A lone tryptophan stands out among the leucines and arginines of the binding site on this DUF2255 family protein from Actinomycetes. Its ring offers a binder both a greasy surface and a hydrogen bond donor.

The target sequence is: MSLLERTAVTPDAPELRAWTAAERELLDRAPLIRVAGVRDDATLRPFVLIGHVRVGPDELVRSLNGIGGTWYRGAVRTGRGEIDVDGRRIRVAFLPDAGREDEVDRALHARYGNDSGVRRMTSPRAREATLRVVPLV

The starting design is a 73-residue minibinder with three helices: SDDEIEAALSPEEKEAKRERFERNEREYDEAVAFAKRVAAPSGSPLVQNALLAFVAVVFEQRQDREEEEERRR

Co-folded model of the target and the binder:
């Protein structure tokens, strides 16, 4: 589904956009990024340092502690937050993404290998907590 | 809820969280730099990324533990 097909129905909702080529390049060069949910009062939760991968046009992240993990719960509460990619802050939406877990697993292995870190990232618990990261206008 | 607890924090508690946040950022940078130094002799981007994945696991577990302990106070 194209981000251009989404129009804001309410004036309060932030609009989604596509990643730019420059942003994709930055993400490709950064094996880890920082992610944080934002609270209703617009303050940012603590950043967590995590891996990330691309599947098609989409950037995906996972909570290693699953949907009960602290940062995951914060991110999905408002569905919004920020990422920091090598010092560049980008406002984003965090959207639960189900149905592509095997593709995400393959991308994680391709980027991070097959050792203990990626085993945690591809666990059943982590798979359940896959989020699509989508930049905001 | 976790958000209600956060909203109720005193100015001192918010400052302490900010200081911990900044300390974590420095520790993230240091750990990433260390992993890159350890991986450098391999000449392998995949070895570096595997070490960085491990770094991320360690920090996510620590942050989750610290946030859980804070919530219980």
């Amino acid at each position: 589904m194209s981000l251009l097909e989404r129009t804001a129905v309410t004036p309060d909702a932030p609009e989604l956009r596509a990643w730019t080529a420059a942003e994709r390049e930055l993400l490709d060069r950064a094996p880890l990024i920082r992610v944080a949910g934002v609270r209703d009062d617009a303050t940012l939760r603590p950043f967590v340092l995590i891996g990330h991968v691309r599947v098609g046009p989409d950037e995906l992240v996972r909570s290693l502690n699953g949907i009960g993990g602290t940062w995951y719960r914060g991110a999905v509460r408002t569905g919004r937050g920020e990422i920091d990619v090598d010092g560049r802050r980008i406002r984003v939406a965090f959207l639960p993404d189900a149905g592509r877990e095997d593709e995400v697993d393959r991308a994680l292995h391709a980027r991070y290998g097959n050792d203990s870190g990626v085993r945690r990232m591809t666990s059943p618990r982590a798979r359940e907590a896959t989020l699509r990261v989508v930049p905001l206008v | 809820s976790d958000d209600e607890i956060e909203a109720a924090l005193s100015p001192e508690e918010k400052e302490a969280k900010r200081e911990r946040f900044e300390r974590n950022e420095r520790e993230y940078d240091e750990a990433v730099a260390f992993a890159k130094r350890v991986a450098a002799p391999s000449g392998s981007p995949l070895v570096q990324n595997a070490l960085l994945a491990f770094v991320a696991v360690v920090f996510e577990q620590r942050q989750d533990r610290e946030e859980e302990e804070e919530r219980r106070r």

All structures and changes in binding described here are predictions, not measurements. The binder's third helix supplies most of the interface, reaching that tryptophan, W71, along with target L32, L64, Y112 and M121. Helix 2 meets target R34, P46 and F47, while helix 1 pairs acidic side chains with target arginines. Every replacement is made in the binder, and each design is built from, and compared with, the best design so far.

The first design is D29->S + A56->K. On helix 2, D29 forms a salt bridge with target R34, and on helix 3, A56 rests against target L32 and I50. It ranks far worse. No reliable bound structure emerges, so there are no new contacts to inspect. Forcing a long, charged lysine into a hydrophobic spot is a plausible cause, though losing the salt bridge could also matter.

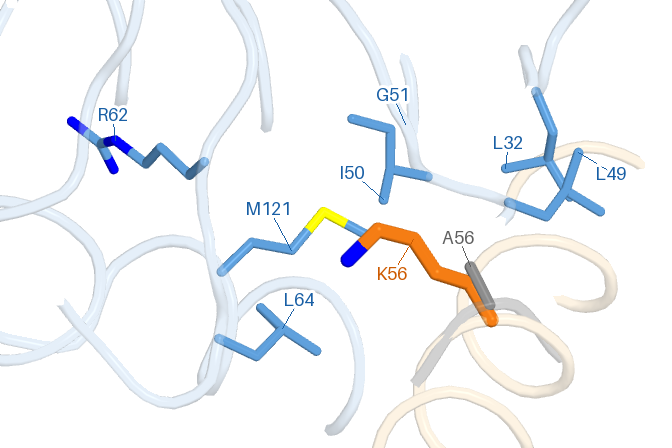
A56->K beside target L32, I50 and M121, with the old side chain gray, the new one orange and target residues blue. The close-ups each come from a single predicted structure, whose polar contacts are dashed; a bond that most other predictions lack is treated as absent in the text.

Next comes F59->W + E60->I on helix 3. F59 only grazes target L49, whereas E60 lies against target V48, L64 and W71, hydrogen bonding to W71 and the L64 backbone. Predicted affinity falls sharply. W59 finds no lasting partner, and I60 only skims the surface. Isoleucine cannot reproduce the glutamate's hydrogen bonds, but either replacement could be responsible.

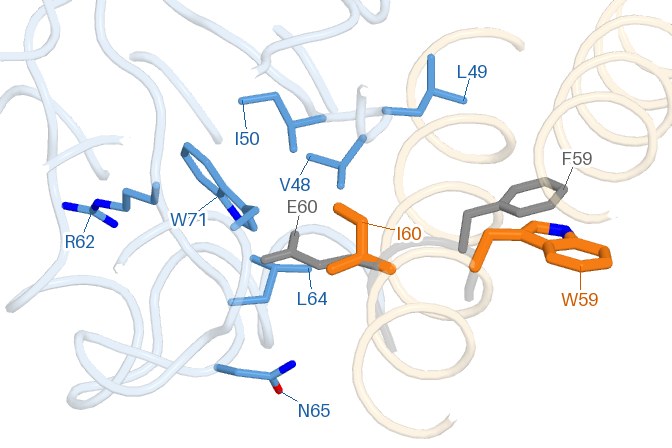
F59->W + E60->I, with target V48, L49, L64 and W71.

A53->L + Q61->E also alters helix 3. A53 faces target Y112, G117 and M121, and Q61 just reaches target R120. This design ranks better and becomes the best design so far. L53 keeps the alanine's partners and adds target V118, while E61 forms a salt bridge with R120. Fuller hydrophobic packing and a complementary charge both seem helpful, although their shares cannot be separated.

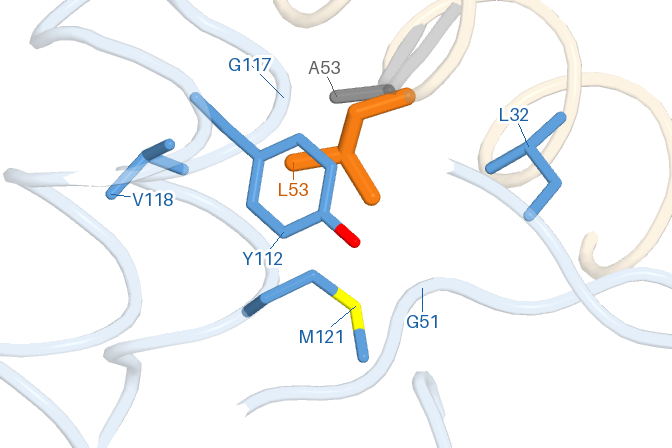
A53->L among target Y112, G117, V118 and M121.

With L53 and E61 carried forward, V32->W enlarges a helix 2 residue that lightly brushes target L32 and L49. The design ranks lower. The tryptophan settles against target P31, and binder E60 loses its contact with target V48. The bulky ring may nudge the binder out of its earlier fit.

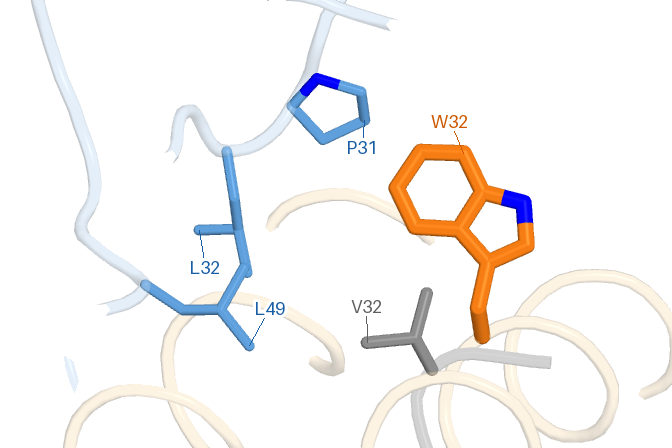
V32->W near target P31, L32 and L49.

In Y28->F + E60->I, the helix 2 tyrosine being replaced contacts target L49 and R34, with a hydrogen bond to the latter, and E60 has its hydrogen bonds to target L64 and W71. The ranking is essentially unchanged, and neither replacement is kept. F28 retains only L49, while I60 now sits against target I50 and L64. Hydrophobic contact may compensate for the missing hydrogen bonds here, so the glutamate is not indispensable in every setting.

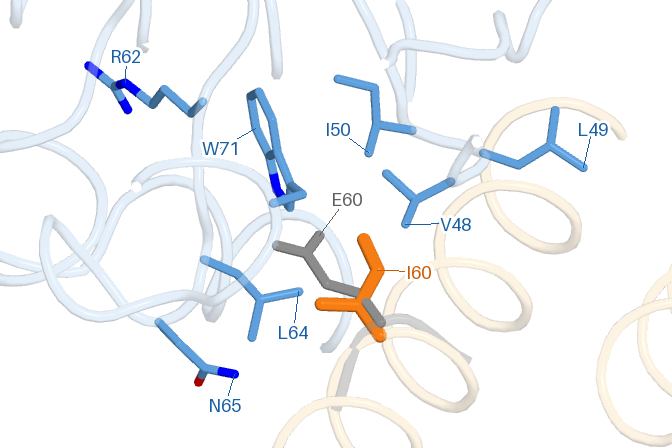
E60->I with target I50, L64 and W71.

Q63->S shortens a helix 3 side chain that skims target P46, F47 and V48. Predicted affinity holds about level, and the best design so far stays as it is. The serine makes no persistent contact, which suggests that the glutamine contributes little.

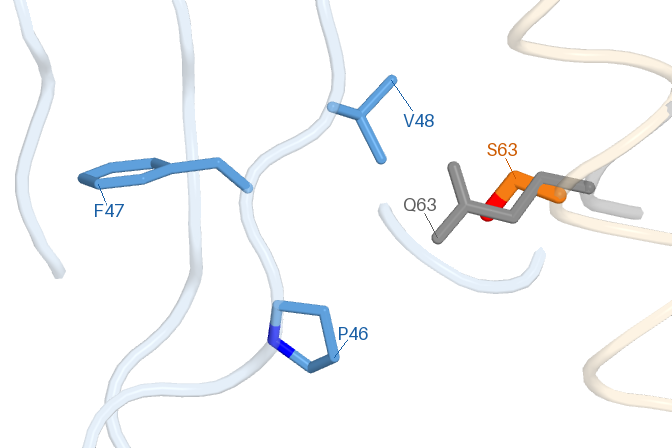
Q63->S alongside target P46, F47 and V48.

E25->Y replaces a helix 2 glutamate that has a salt bridge with target R34. Predicted affinity rises, and Y25 is carried forward. The tyrosine lies against target F47 and hydrogen bonds to its backbone, while binder A56 gains contact with target I50. An aromatic ring with a polar tip probably suits this patch, and binder D29 is still available to balance the arginine's charge.

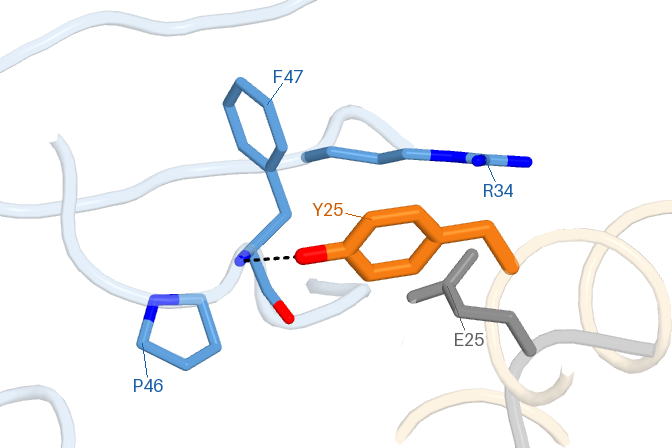
E25->Y beside target R34, P46 and F47.

L46->A + L52->F changes two leucines on helix 3. L46 covers target Y112 and G113, and L52 meets target P31 and L32. The pair ranks much lower. A46 hardly reaches Y112, F52 gains no new partners, and binder N49 loses contact with P31. The likely cost is lost packing at position 46, crowding at position 52, or both.

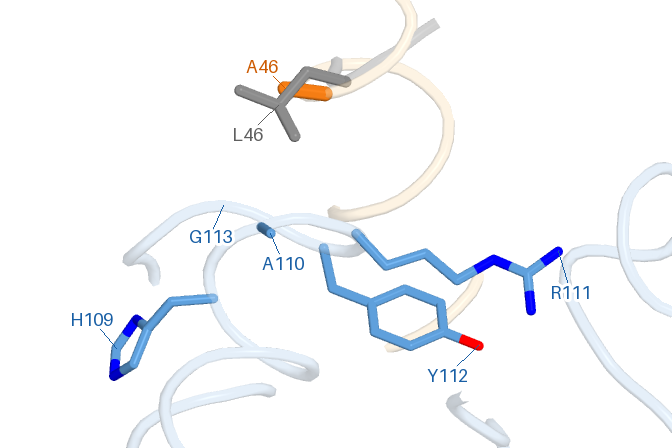
L46->A near target R111, Y112 and G113.

F54->Y adds a hydroxyl to a helix 3 ring that has only glancing contact with target S116. The design ranks about the same and is set aside. The tyrosine touches S116 just as lightly, so its hydroxyl apparently finds nothing useful to do.

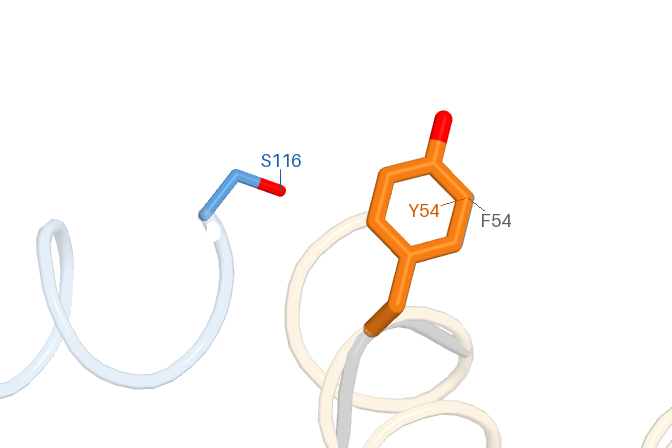
F54->Y next to target S116.

One helical turn away, A50->F replaces an alanine in faint contact with target Y112 and D115. It ranks worse. The ring presses against D115, while binder Y28 loses target R34 and L49, and binder A56 loses target I50. A carboxylate is a poor partner for a greasy ring, and accommodating the ring seems to loosen packing elsewhere.

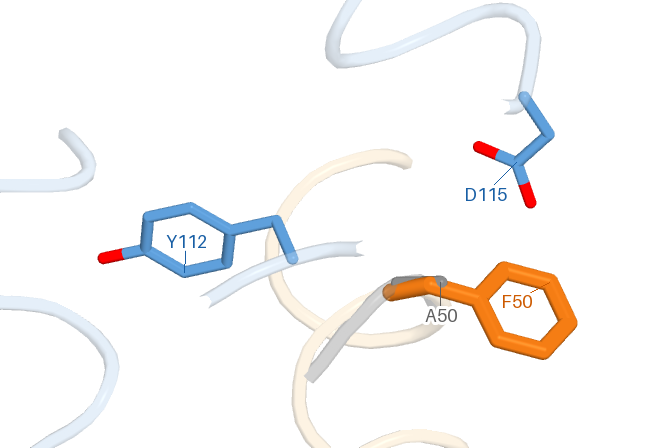
A50->F with target Y112 and D115.

E60->T changes only the glutamate that spans target V48, L64 and W71. Predicted affinity falls. Threonine still touches L64 and makes a hydrogen bond to the backbone of target L49, but the bonds to W71 and the L64 backbone disappear. It is probably too short to reproduce the glutamate's contacts and offers less hydrophobic surface in exchange than isoleucine does.

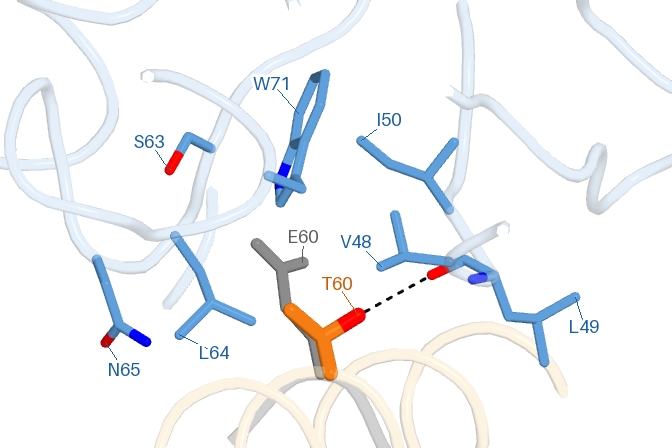
E60->T among target V48, L49, L64 and W71.

On helix 1, D2->Y replaces the aspartate that forms a salt bridge with target R73. This design ranks lower. The tyrosine lies against R73 without balancing its charge, and binder Y25 loses its hydrogen bond to target F47. A ring appears to be a weaker partner than an acid for this arginine.

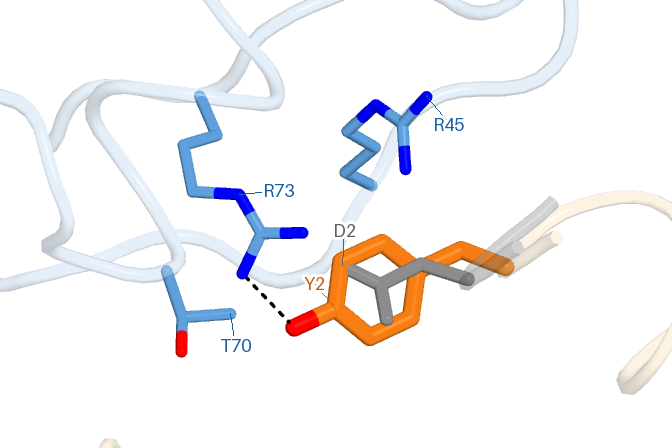
D2->Y near target R45, T70 and R73.

A56->Y + E67->Y puts two tyrosines on helix 3. A56 nestles against target L32, L49 and I50, and E67 touches target T70. The drop in predicted affinity is large. Y56 trades L32 for target M121 and a hydrogen bond to the target R62 backbone, while Y67 adds a hydrogen bond to target R73. These new contacts do not explain the result. Both designs that enlarge position 56 fare badly, hinting at limited room, but each includes another replacement.

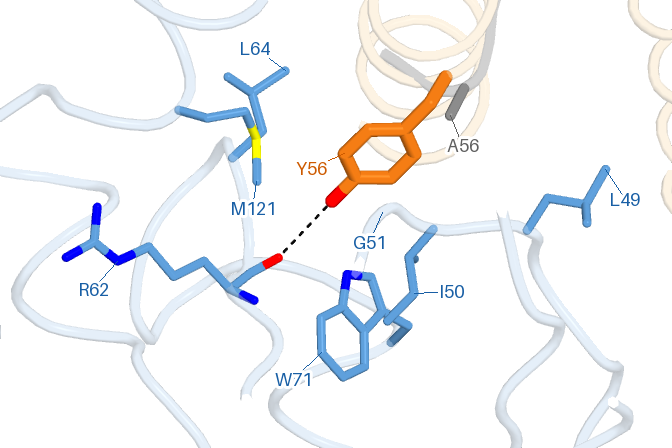
A56->Y among target L49, I50, R62 and M121.

In V32->I + L53->W, the starting points are a valine at the fringe of target L32 and L49 and a leucine seated among target Y112, G117, V118 and M121. The design ranks far lower. I32 now rests on L49, and W53 reaches target L108 and hydrogen bonds to the G117 backbone. However, binder V57 loses target R120 and M121. The tryptophan may overfill its space and lift the next helical turn, though a cost from I32 cannot be excluded.

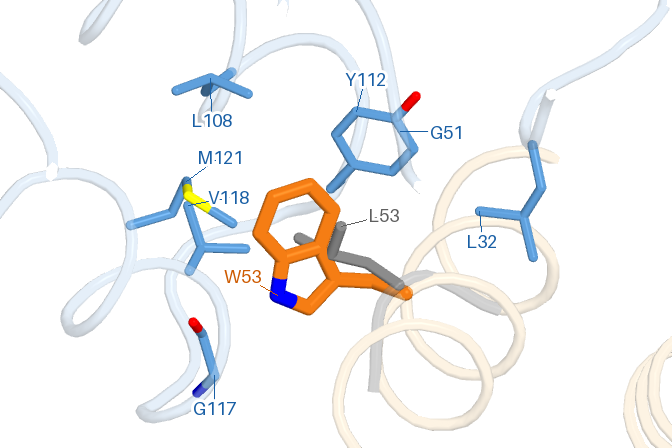
L53->W with target L108, Y112, G117, V118 and M121.

N49->Y + E60->K replaces two polar residues on helix 3. N49 touches target P31 and Y112 and hydrogen bonds to the target R111 backbone, while E60 bonds to target L64 and W71. Predicted affinity falls steeply. Y49 bonds to the backbone of target D28 instead, and K60 keeps only a contact with target V48. Lysine cannot accept a hydrogen bond from W71, and its charge may be unwelcome in an arginine-rich site, but the tyrosine could share the blame.

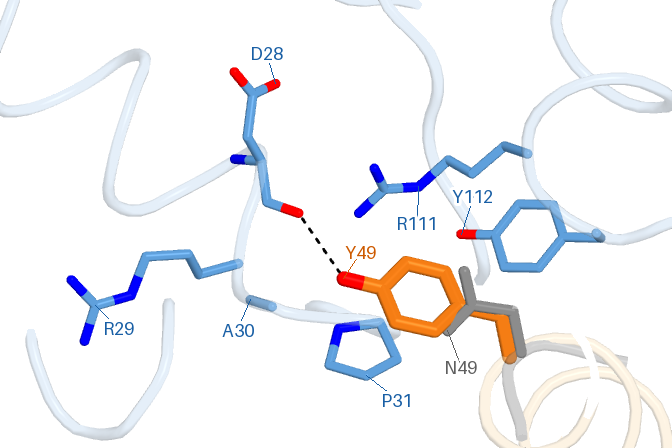
N49->Y beside target D28, P31, R111 and Y112.

V32->M + E67->D lengthens the residue that brushes target L32 and L49 and shortens the one resting on target T70. It ranks much worse. M32 makes firmer contact with both leucines and D67 keeps T70, so the local contacts offer no explanation. Binder Y28, N49 and A56 each lose some packing, which may reflect a shifted fit.

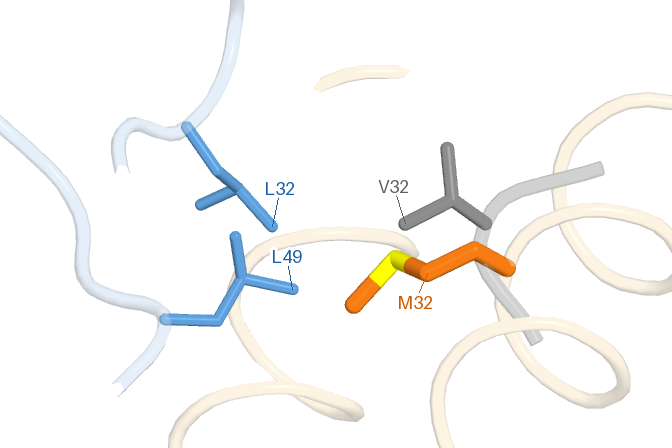
V32->M with target L32 and L49.

F21->W + Y28->W enlarges two rings on helix 2, where F21 lies on target P46 and Y28 on target R34 and L49. There is no clear change in rank, and the pair is not kept. W21 stays on P46, while W28 spreads onto target F47 and V48 as well. Extra aromatic surface here seems to bring little net benefit.

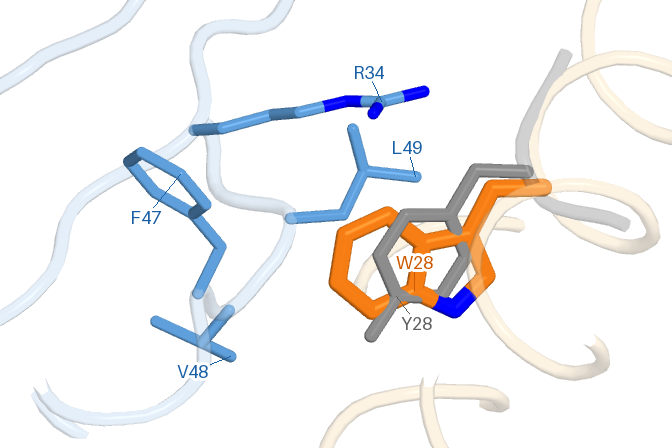
Y28->W alongside target R34, F47, V48 and L49.

I5->F + Y28->A changes a helix 1 isoleucine with no regular target contact, together with the tyrosine resting on target R34 and L49. The design ranks higher, and both replacements are kept. F5 also lacks a steady partner, and A28 scarcely reaches the target. Binder Y25 now lies against R34 and gains a backbone hydrogen bond with it, giving up its bond to target F47. Removing one ring may let its neighbor settle more favorably, although an indirect effect of F5 remains possible.

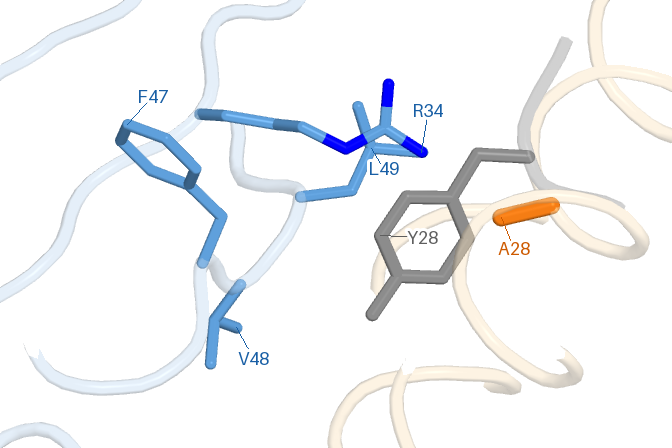
Y28->A near target R34, F47 and L49.

That design is the overall best. It carries I5->F + E25->Y + Y28->A + A53->L + Q61->E, ranks far better than the start, and has a confidently predicted interface.

Its sequence is: SDDEFEAALSPEEKEAKRERFERNYREADEAVAFAKRVAAPSGSPLVQNALLLFVAVVFEERQDREEEEERRR

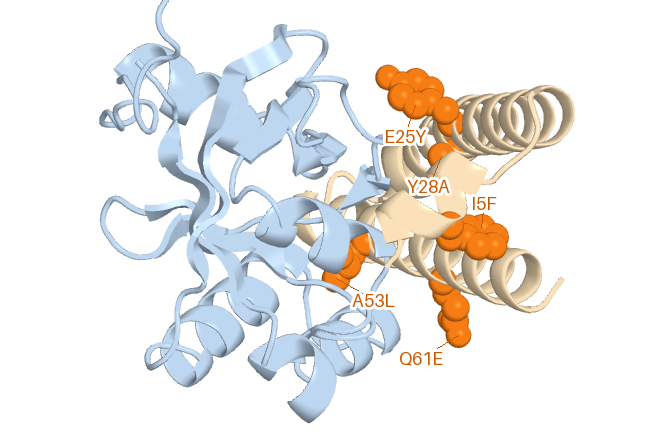
The final complex, with the target pale blue, the binder pale orange and the side chains that differ from the start as orange spheres.

Against this target, the predictions favor a closely fitted hydrophobic face on helix 3. Binder L46, L52, L53, A56 and V57 cover the surface formed by target P31, L32, I50, L64, Y112 and M121. Size appears to matter, with leucine favored at position 53 and alanine at 56, though that evidence comes from paired replacements.

Around this face, the favored binder uses N49, E60 and D64 for hydrogen bonds, with glutamate at 60 the safest choice for reaching target W71. Acids at binder positions 2, 3, 6, 29 and 61 meet the target's arginines. On helix 2, the predictions prefer tyrosine at 25 against target F47, while position 28 needs no large ring. Positions 54 and 63 tolerate the modest changes tried.

The predictions argue against big rings at binder positions 32 and 50, threonine at 60, and trading away the acid at 2. Less directly, they disfavor tryptophan at 53, bulk at 56 and lysine at 60. A larger side chain often gains contacts of its own while its neighbors lose theirs, so the favored residue is one that fills its space and leaves the rest of the interface seated.